Engineer: The target is a Bacillaceae glycosyltransferase, possibly one domain of it: MPKIDEGLAQHDDLISILIPLRNEERNVPGLVQSLKELHDQNIEVLFLDDHSSDQTYNLLTELTKDRKNFHVRKGKPLPANWVGKVHACHQLSALAKGDYLFL

The starting binder is a nanobody: QVQLVESGGGLVQAGGSLRLSCAASGNIRSDDDVGWYRQTPGSQRELVATIGGDLDSGAGNTNYVDSVKGRFTISGDNAKNTVYLQMSSLKPEDTAVYYCNLLRKLGSSRIFRIYWGQGTQVTVSS

Co-folded model of the target and the binder:
Amino acid sequence: MPKIDEGLAQHDDLISILIPLRNEERNVPGLVQSLKELHDQNIEVLFLDDHSSDQTYNLLTELTKDRKNFHVRKGKPLPANWVGKVHACHQLSALAKGDYLFL
Amino acid sequence: QVQLVESGGGLVQAGGSLRLSCAASGNIRSDDDVGWYRQTPGSQRELVATIGGDLDSGAGNTNYVDSVKGRFTISGDNAKNTVYLQMSSLKPEDTAVYYCNLLRKLGSSRIFRIYWGQGTQVTVSS
């Protein structure tokens, strides 16, 4: 994960890591493990399951339930004229508590 | 640094109108995204509308949630560094604290700085 230190974030600033996912069941275990290994930053992680039809949501929920700063939410249906990634970004920003967002 | 100040909230009868303003302390860039959100006690903040792109055209990239389409209009004025939410045909269920935010891309394409306003109360009486 890129370091958020381009002169903008301080050590104690909360960083909200926003991760929209769709049909990523193969990648979820490795992703969650990598995020659990971040030790040097004050972080929260917000996963948005964007209508996955595979085990993505179930795996996210099971693998993150032991971490209070990891959150999993289901995405809401996209309006017809919204770009999927931009819509997920706005949904997640509504839930984020941090001053900096990493997508 | 950007500070956002909302104004224009208040008490209005159902069927009435209000115009909310979100004034930024600096320039709103063409690659910024500005959104209006609302929140009732005990609930999560809910997205209402967004605007991105060139605010001066009046036809910036706007999006609305279904519950406000046809009743609310988001717009901007670059000369005033201000984004507006024109609310019409107000219903009691529109009662909430309304917040604006600004998402600003930093350096790389994956990091954003988010700025929030303090919120302004809208109360729609039946």

Where do they meet?

Analyst: Structures and binding effects here are all computed, not measured, and numbering is sequential along each chain. The binder's CDR3 pairs backbone to backbone with target D99 to L103, a short strand and its flanks, and reaches the target loop at L8. The framework and CDR2 cover target W82 and the helix carrying H90, S93 and A94. Each variant is compared with the reference, the best design so far.

Engineer: With T to I at position 50 and L to Y at position 106, is the nanobody a tighter or a looser binder?

Analyst: Tighter, by prediction, and it becomes the reference. In CDR2, I50 lies against target W82 and H90, as threonine does. In CDR3, Y106 keeps leucine's contacts with target L8 and Y100. More nonpolar surface may suit these patches, but neither change is isolated. The framework gains contacts, including a salt bridge from binder E46 to target K76, while binder Y37 loses hydrogen bonds to target H90 and S93.

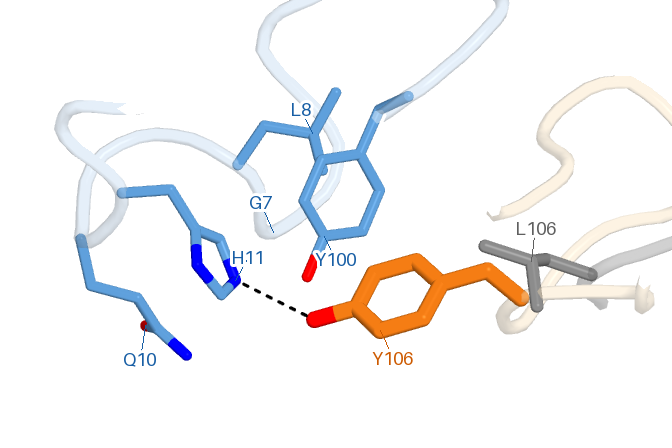
L to Y at position 106 near target L8 and Y100, with the old side chain gray, the new one orange and target residues blue. In every panel, a dashed line is a polar contact in that particular model; the text follows the consensus of the predictions, so the two can differ.

Engineer: Tell me whether I to T at position 50, I to F at position 111 and R to Y at position 113 leave binding better or worse.

Analyst: Far worse in the prediction, so the reference stays. In the reference, I50 meets target W82 and H90, I111 meets target F102, and R113 hydrogen bonds to target Y100. The variant cannot be placed reliably, so contacts cannot identify the cause.

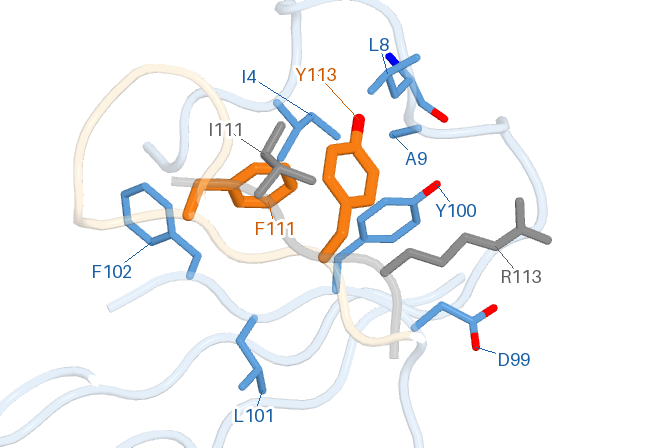
I to F at position 111 and R to Y at position 113, beside target Y100 and F102.

Engineer: Does R to Y at position 110 leave binding intact?

Analyst: No, it severely impairs predicted binding and is dropped. Binder R110, in CDR3, rests on target F102 and pairs its backbone with target L103. Tyrosine yields no trustworthy bound structure, leaving the reason open.

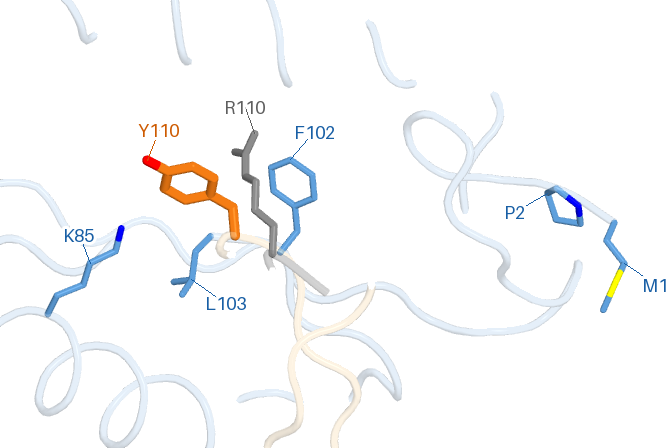
R to Y at position 110, near target F102 and L103.

Engineer: Is I to M at position 111 likely to make the binder stickier?

Analyst: Yes, it is predicted to be stickier, and M111 is kept. Both side chains touch target F102, and binder R113 gains contact with target D99. Methionine, flexible and unbranched, may settle more easily against the ring.

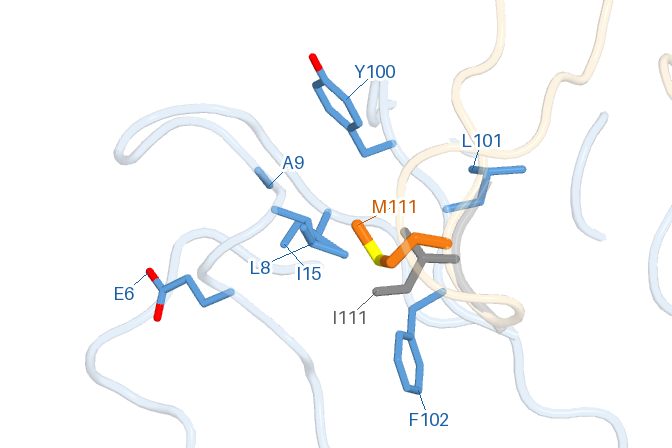
I to M at position 111, with target I15, Y100 and F102.

Engineer: True or false: with F to R at position 112, the binder no longer binds as well as the reference.

Analyst: False; it is modelled to bind better, and R112 carries forward. Both residues pair backbones with target L101 and lean on target L103. Arginine's long stem may supply that packing while its charge faces water, though the unchanged contacts do not explain the gain.

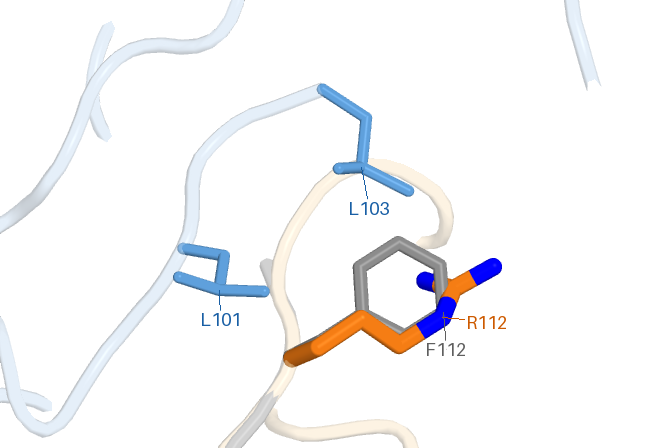
F to R at position 112, beside target L101 and L103.

Engineer: Is N to Q at position 101 likely to harm binding?

Analyst: No, a benefit is predicted, and Q101 joins the reference. This CDR3 asparagine only grazes target S93, whereas glutamine hydrogen bonds to it, plausibly because its extra methylene spans the gap. Binder Y37 also regains its hydrogen bond to target H90.

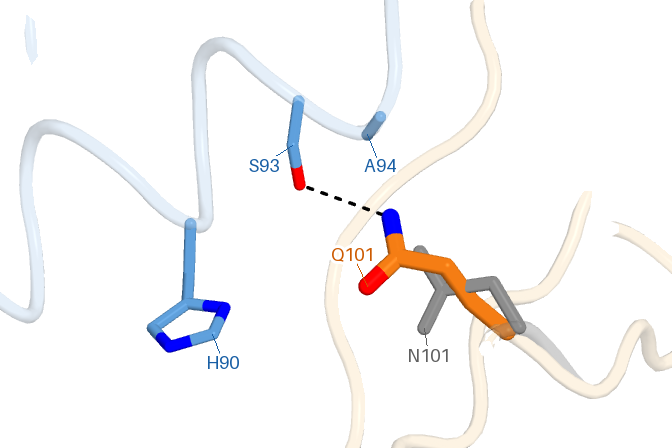
N to Q at position 101, with target H90, S93 and A94.

Engineer: Is the variant with R to E at position 113 tighter or looser?

Analyst: Looser, as computed, so R113 remains. Glutamate still touches target Y100, and binder M111 now does too, but binder L47 loses target H90. A negative charge near target D99 may contribute to the cost.

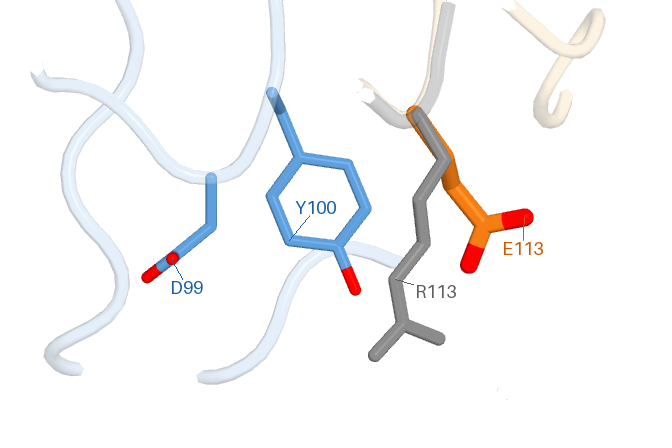
R to E at position 113, beside target D99 and Y100.

Engineer: Does D to T at position 31 leave binding better or worse?

Analyst: Neither; predicted binding looks about equal, and the reference keeps D31. This CDR1 position has no lasting contact with the target in either form. Binder M111 picks up target Y100 without evident benefit.

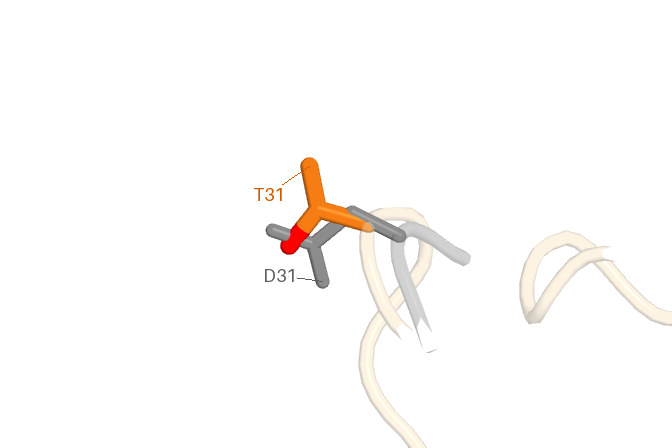
D to T at position 31, with no target residue close enough to draw.

Engineer: Do Y to L at position 106, M to I at position 111 and R to F at position 112 leave binding intact?

Analyst: No, modelled binding falls sharply, and these reversions are discarded. In the reference, Y106 hydrogen bonds to the backbone of target L8 and A9; leucine loses those bonds and the packing on A9. Positions 111 and 112 keep their contacts, while binder R45 and L47 lose their holds on target A94 and H90, respectively. Each of the latter two changes undoes an earlier gain, so the cost is probably shared.

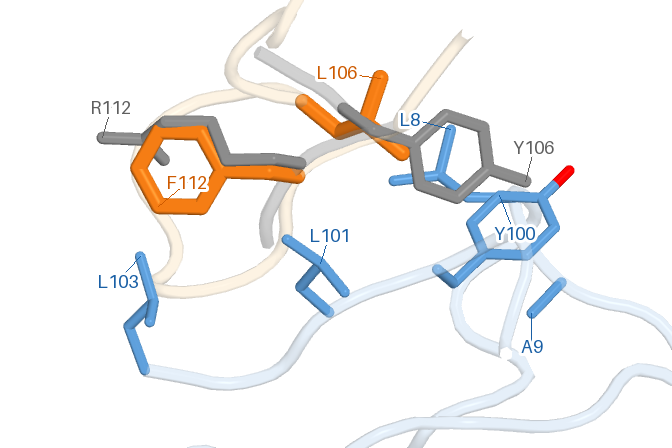
Y to L at position 106 and R to F at position 112, with target L8, A9, Y100, L101 and L103.

Engineer: Are R to V at position 110 and M to L at position 111 likely to make the binder stickier?

Analyst: No, it is expected to be much less sticky, so neither is kept. Both positions still touch target F102. Valine preserves the backbone pairing with target L103 but lacks arginine's additional hydrogen bond to that backbone, and binder L47 loses target H90. Shorter, branched side chains may fit poorly here, but the two effects cannot be separated.

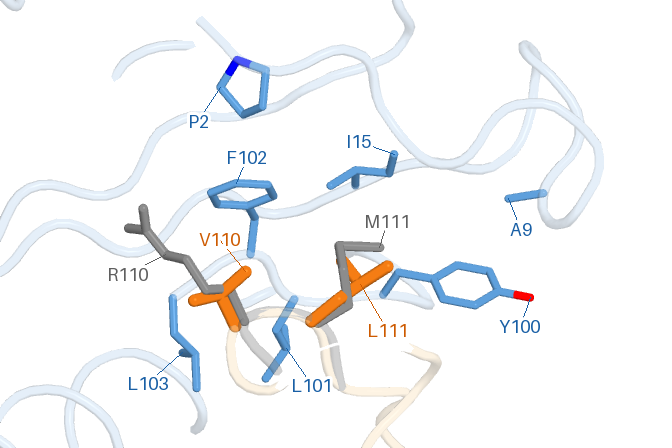
R to V at position 110 and M to L at position 111, near target Y100, F102 and L103.

Engineer: True or false: with I to S at position 50 and R to F at position 113, the binder no longer binds as well.

Analyst: True, it is predicted to bind far less well, and the reference holds. Serine removes nonpolar bulk that faces target W82 and H90, and phenylalanine replaces the arginine on target Y100. With no dependable structure for this variant, either could be responsible.

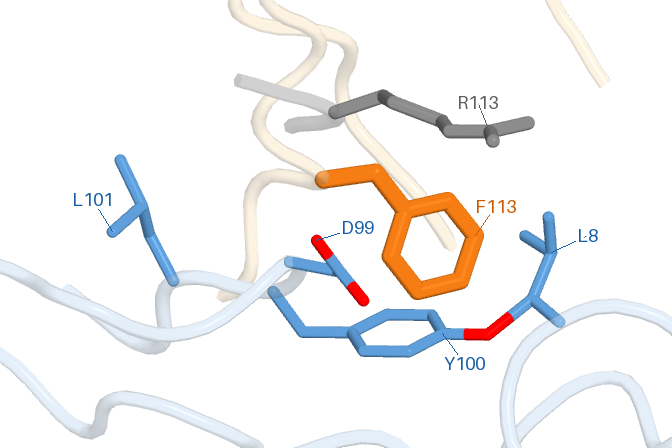
R to F at position 113, with target L8, D99 and Y100.

Engineer: Is R to P at position 112 likely to be harmful?

Analyst: Yes, very harmful by prediction, so R112 stays. No convincing bound arrangement emerges. Proline lacks an amide hydrogen and restricts the backbone, so it probably disrupts the pairing with target L101 that arginine and phenylalanine both support.

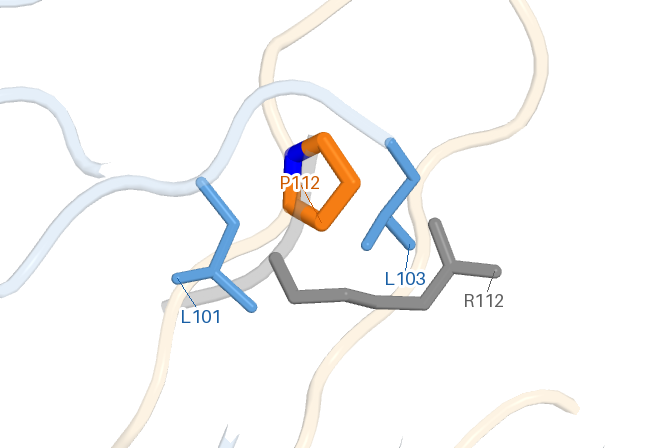
R to P at position 112, beside target L101 and L103.

Engineer: Does I to A at position 114 give a tighter or a looser binder?

Analyst: Looser, according to the prediction, and I114 is retained. Alanine keeps the backbone bond to target D99 and contact with target L101, but stops packing against D99. The binder also loses contacts farther away, at target W82 and P79. Isoleucine's bulk may help seat the wider interface.

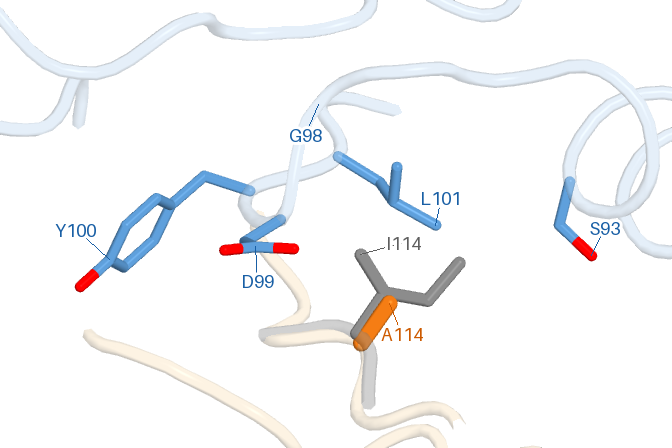
I to A at position 114, with target S93, D99 and L101.

Engineer: Tell me whether L to V at position 103, Y to R at position 106 and R to L at position 112 leave binding better or worse.

Analyst: Computed binding is much worse, and none is adopted. In the reference, binder L103 touches target L101, binder Y106 covers target L8, A9 and Y100, and binder R112 pairs with the target strand. The variant's placement is too uncertain to show which loss matters.

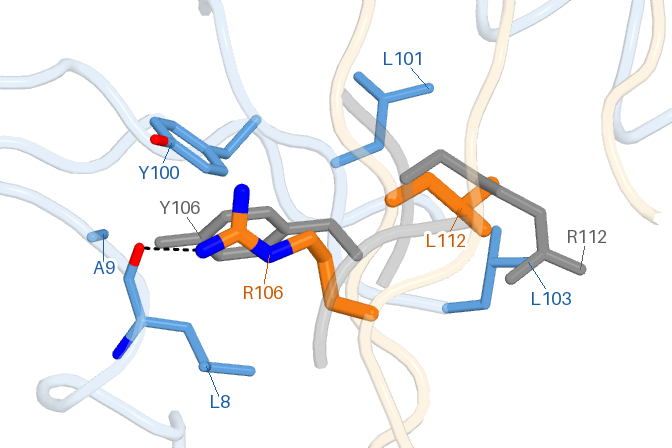
Y to R at position 106 and R to L at position 112, with target L8, A9, Y100, L101 and L103.

Engineer: Does R to Y at position 113, on its own, leave binding intact?

Analyst: No, it impairs predicted binding, so arginine stays. Both residues lie against target Y100, and the contacts do not explain the difference. Since neutral tyrosine and acidic glutamate both fall short, arginine's positive charge near target D99 may be useful.

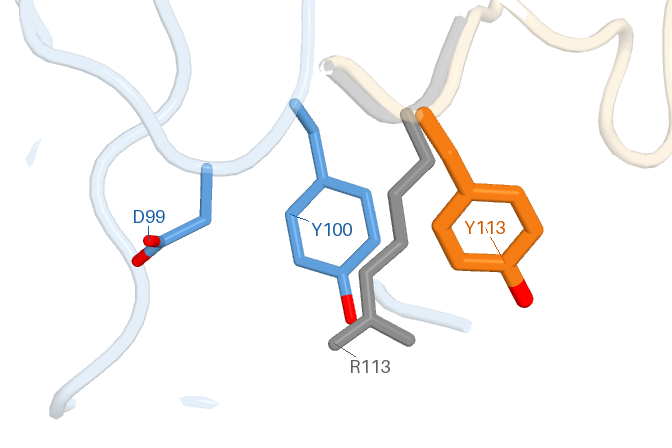
R to Y at position 113, beside target D99 and Y100.

Engineer: Are D to T at position 31, Y to F at position 106 and Y to L at position 115 likely to make the binder stickier?

Analyst: Yes, stickier as modelled, and all three enter the reference. Binder F106 keeps the packing on target L8, A9 and Y100 without tyrosine's hydrogen bonds, suggesting that the hydroxyl is dispensable. Positions 31 and 115 have no persistent target contact before or after, while binder L55 gains target H90. No single change can take the credit.

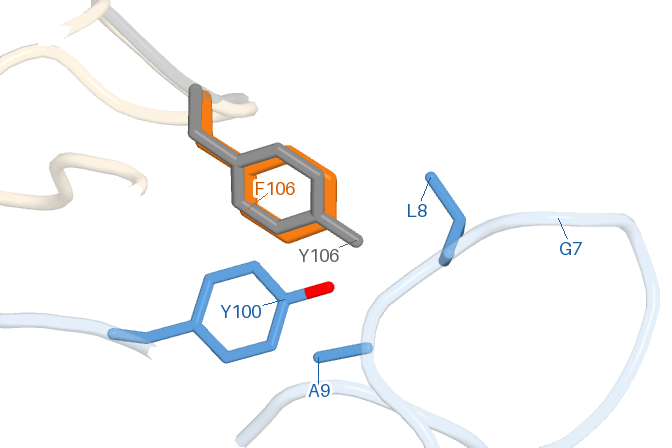
Y to F at position 106, with target L8, A9 and Y100.

Engineer: True or false: with R to F at position 110, the binder no longer binds as well.

Analyst: False; it is predicted to bind about as well, and the reference keeps R110. Phenylalanine retains contact with target F102 and backbone pairing with target L103, losing arginine's additional hydrogen bond. Binder D56 gains a hydrogen bond to target H90, and binder F106 loses target A9. Arginine thus seems replaceable, and why tyrosine fares so badly in an earlier reference remains unexplained.

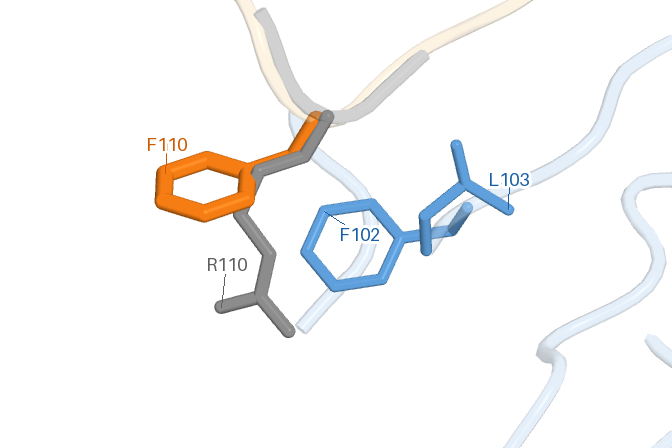
R to F at position 110, beside target F102 and L103.

Engineer: Which design is best overall?

Analyst: The current reference, which has a confidently modelled interface and is predicted to bind far better than the start: QVQLVESGGGLVQAGGSLRLSCAASGNIRSTDDVGWYRQTPGSQRELVAIIGGDLDSGAGNTNYVDSVKGRFTISGDNAKNTVYLQMSSLKPEDTAVYYCQLLRKFGSSRMRRILWGQGTQVTVSS

It differs from the start by carrying T31, I50, Q101, F106, M111, R112 and L115.

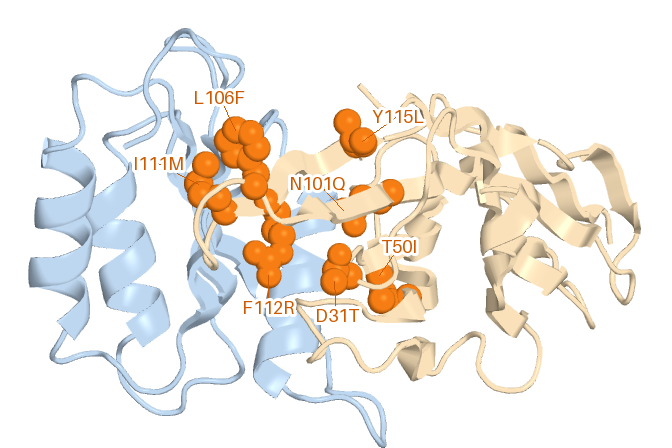
The final complex, with the target pale blue, the binder pale orange and side chains that differ from the start as orange spheres.

Engineer: What does this target want from a binder?

Analyst: The predictions favor a CDR3 whose backbone at positions 110, 112 and 114 pairs with target L103, L101 and D99. Along it, they favor arginine or phenylalanine at 110 and flexible methionine at 111 against target F102, arginine at 112 and 113, and a bulky nonpolar residue such as isoleucine at 114. Glutamine at binder position 101 supplies the reach to bond with target S93. An aromatic ring at 106 against target L8 and Y100, and isoleucine at 50 against target W82 and H90, also appear favored, though only combined changes support them.

The predictions argue against proline at 112, tyrosine at 110, glutamate or tyrosine at 113, alanine at 114, and valine at 110 together with leucine at 111.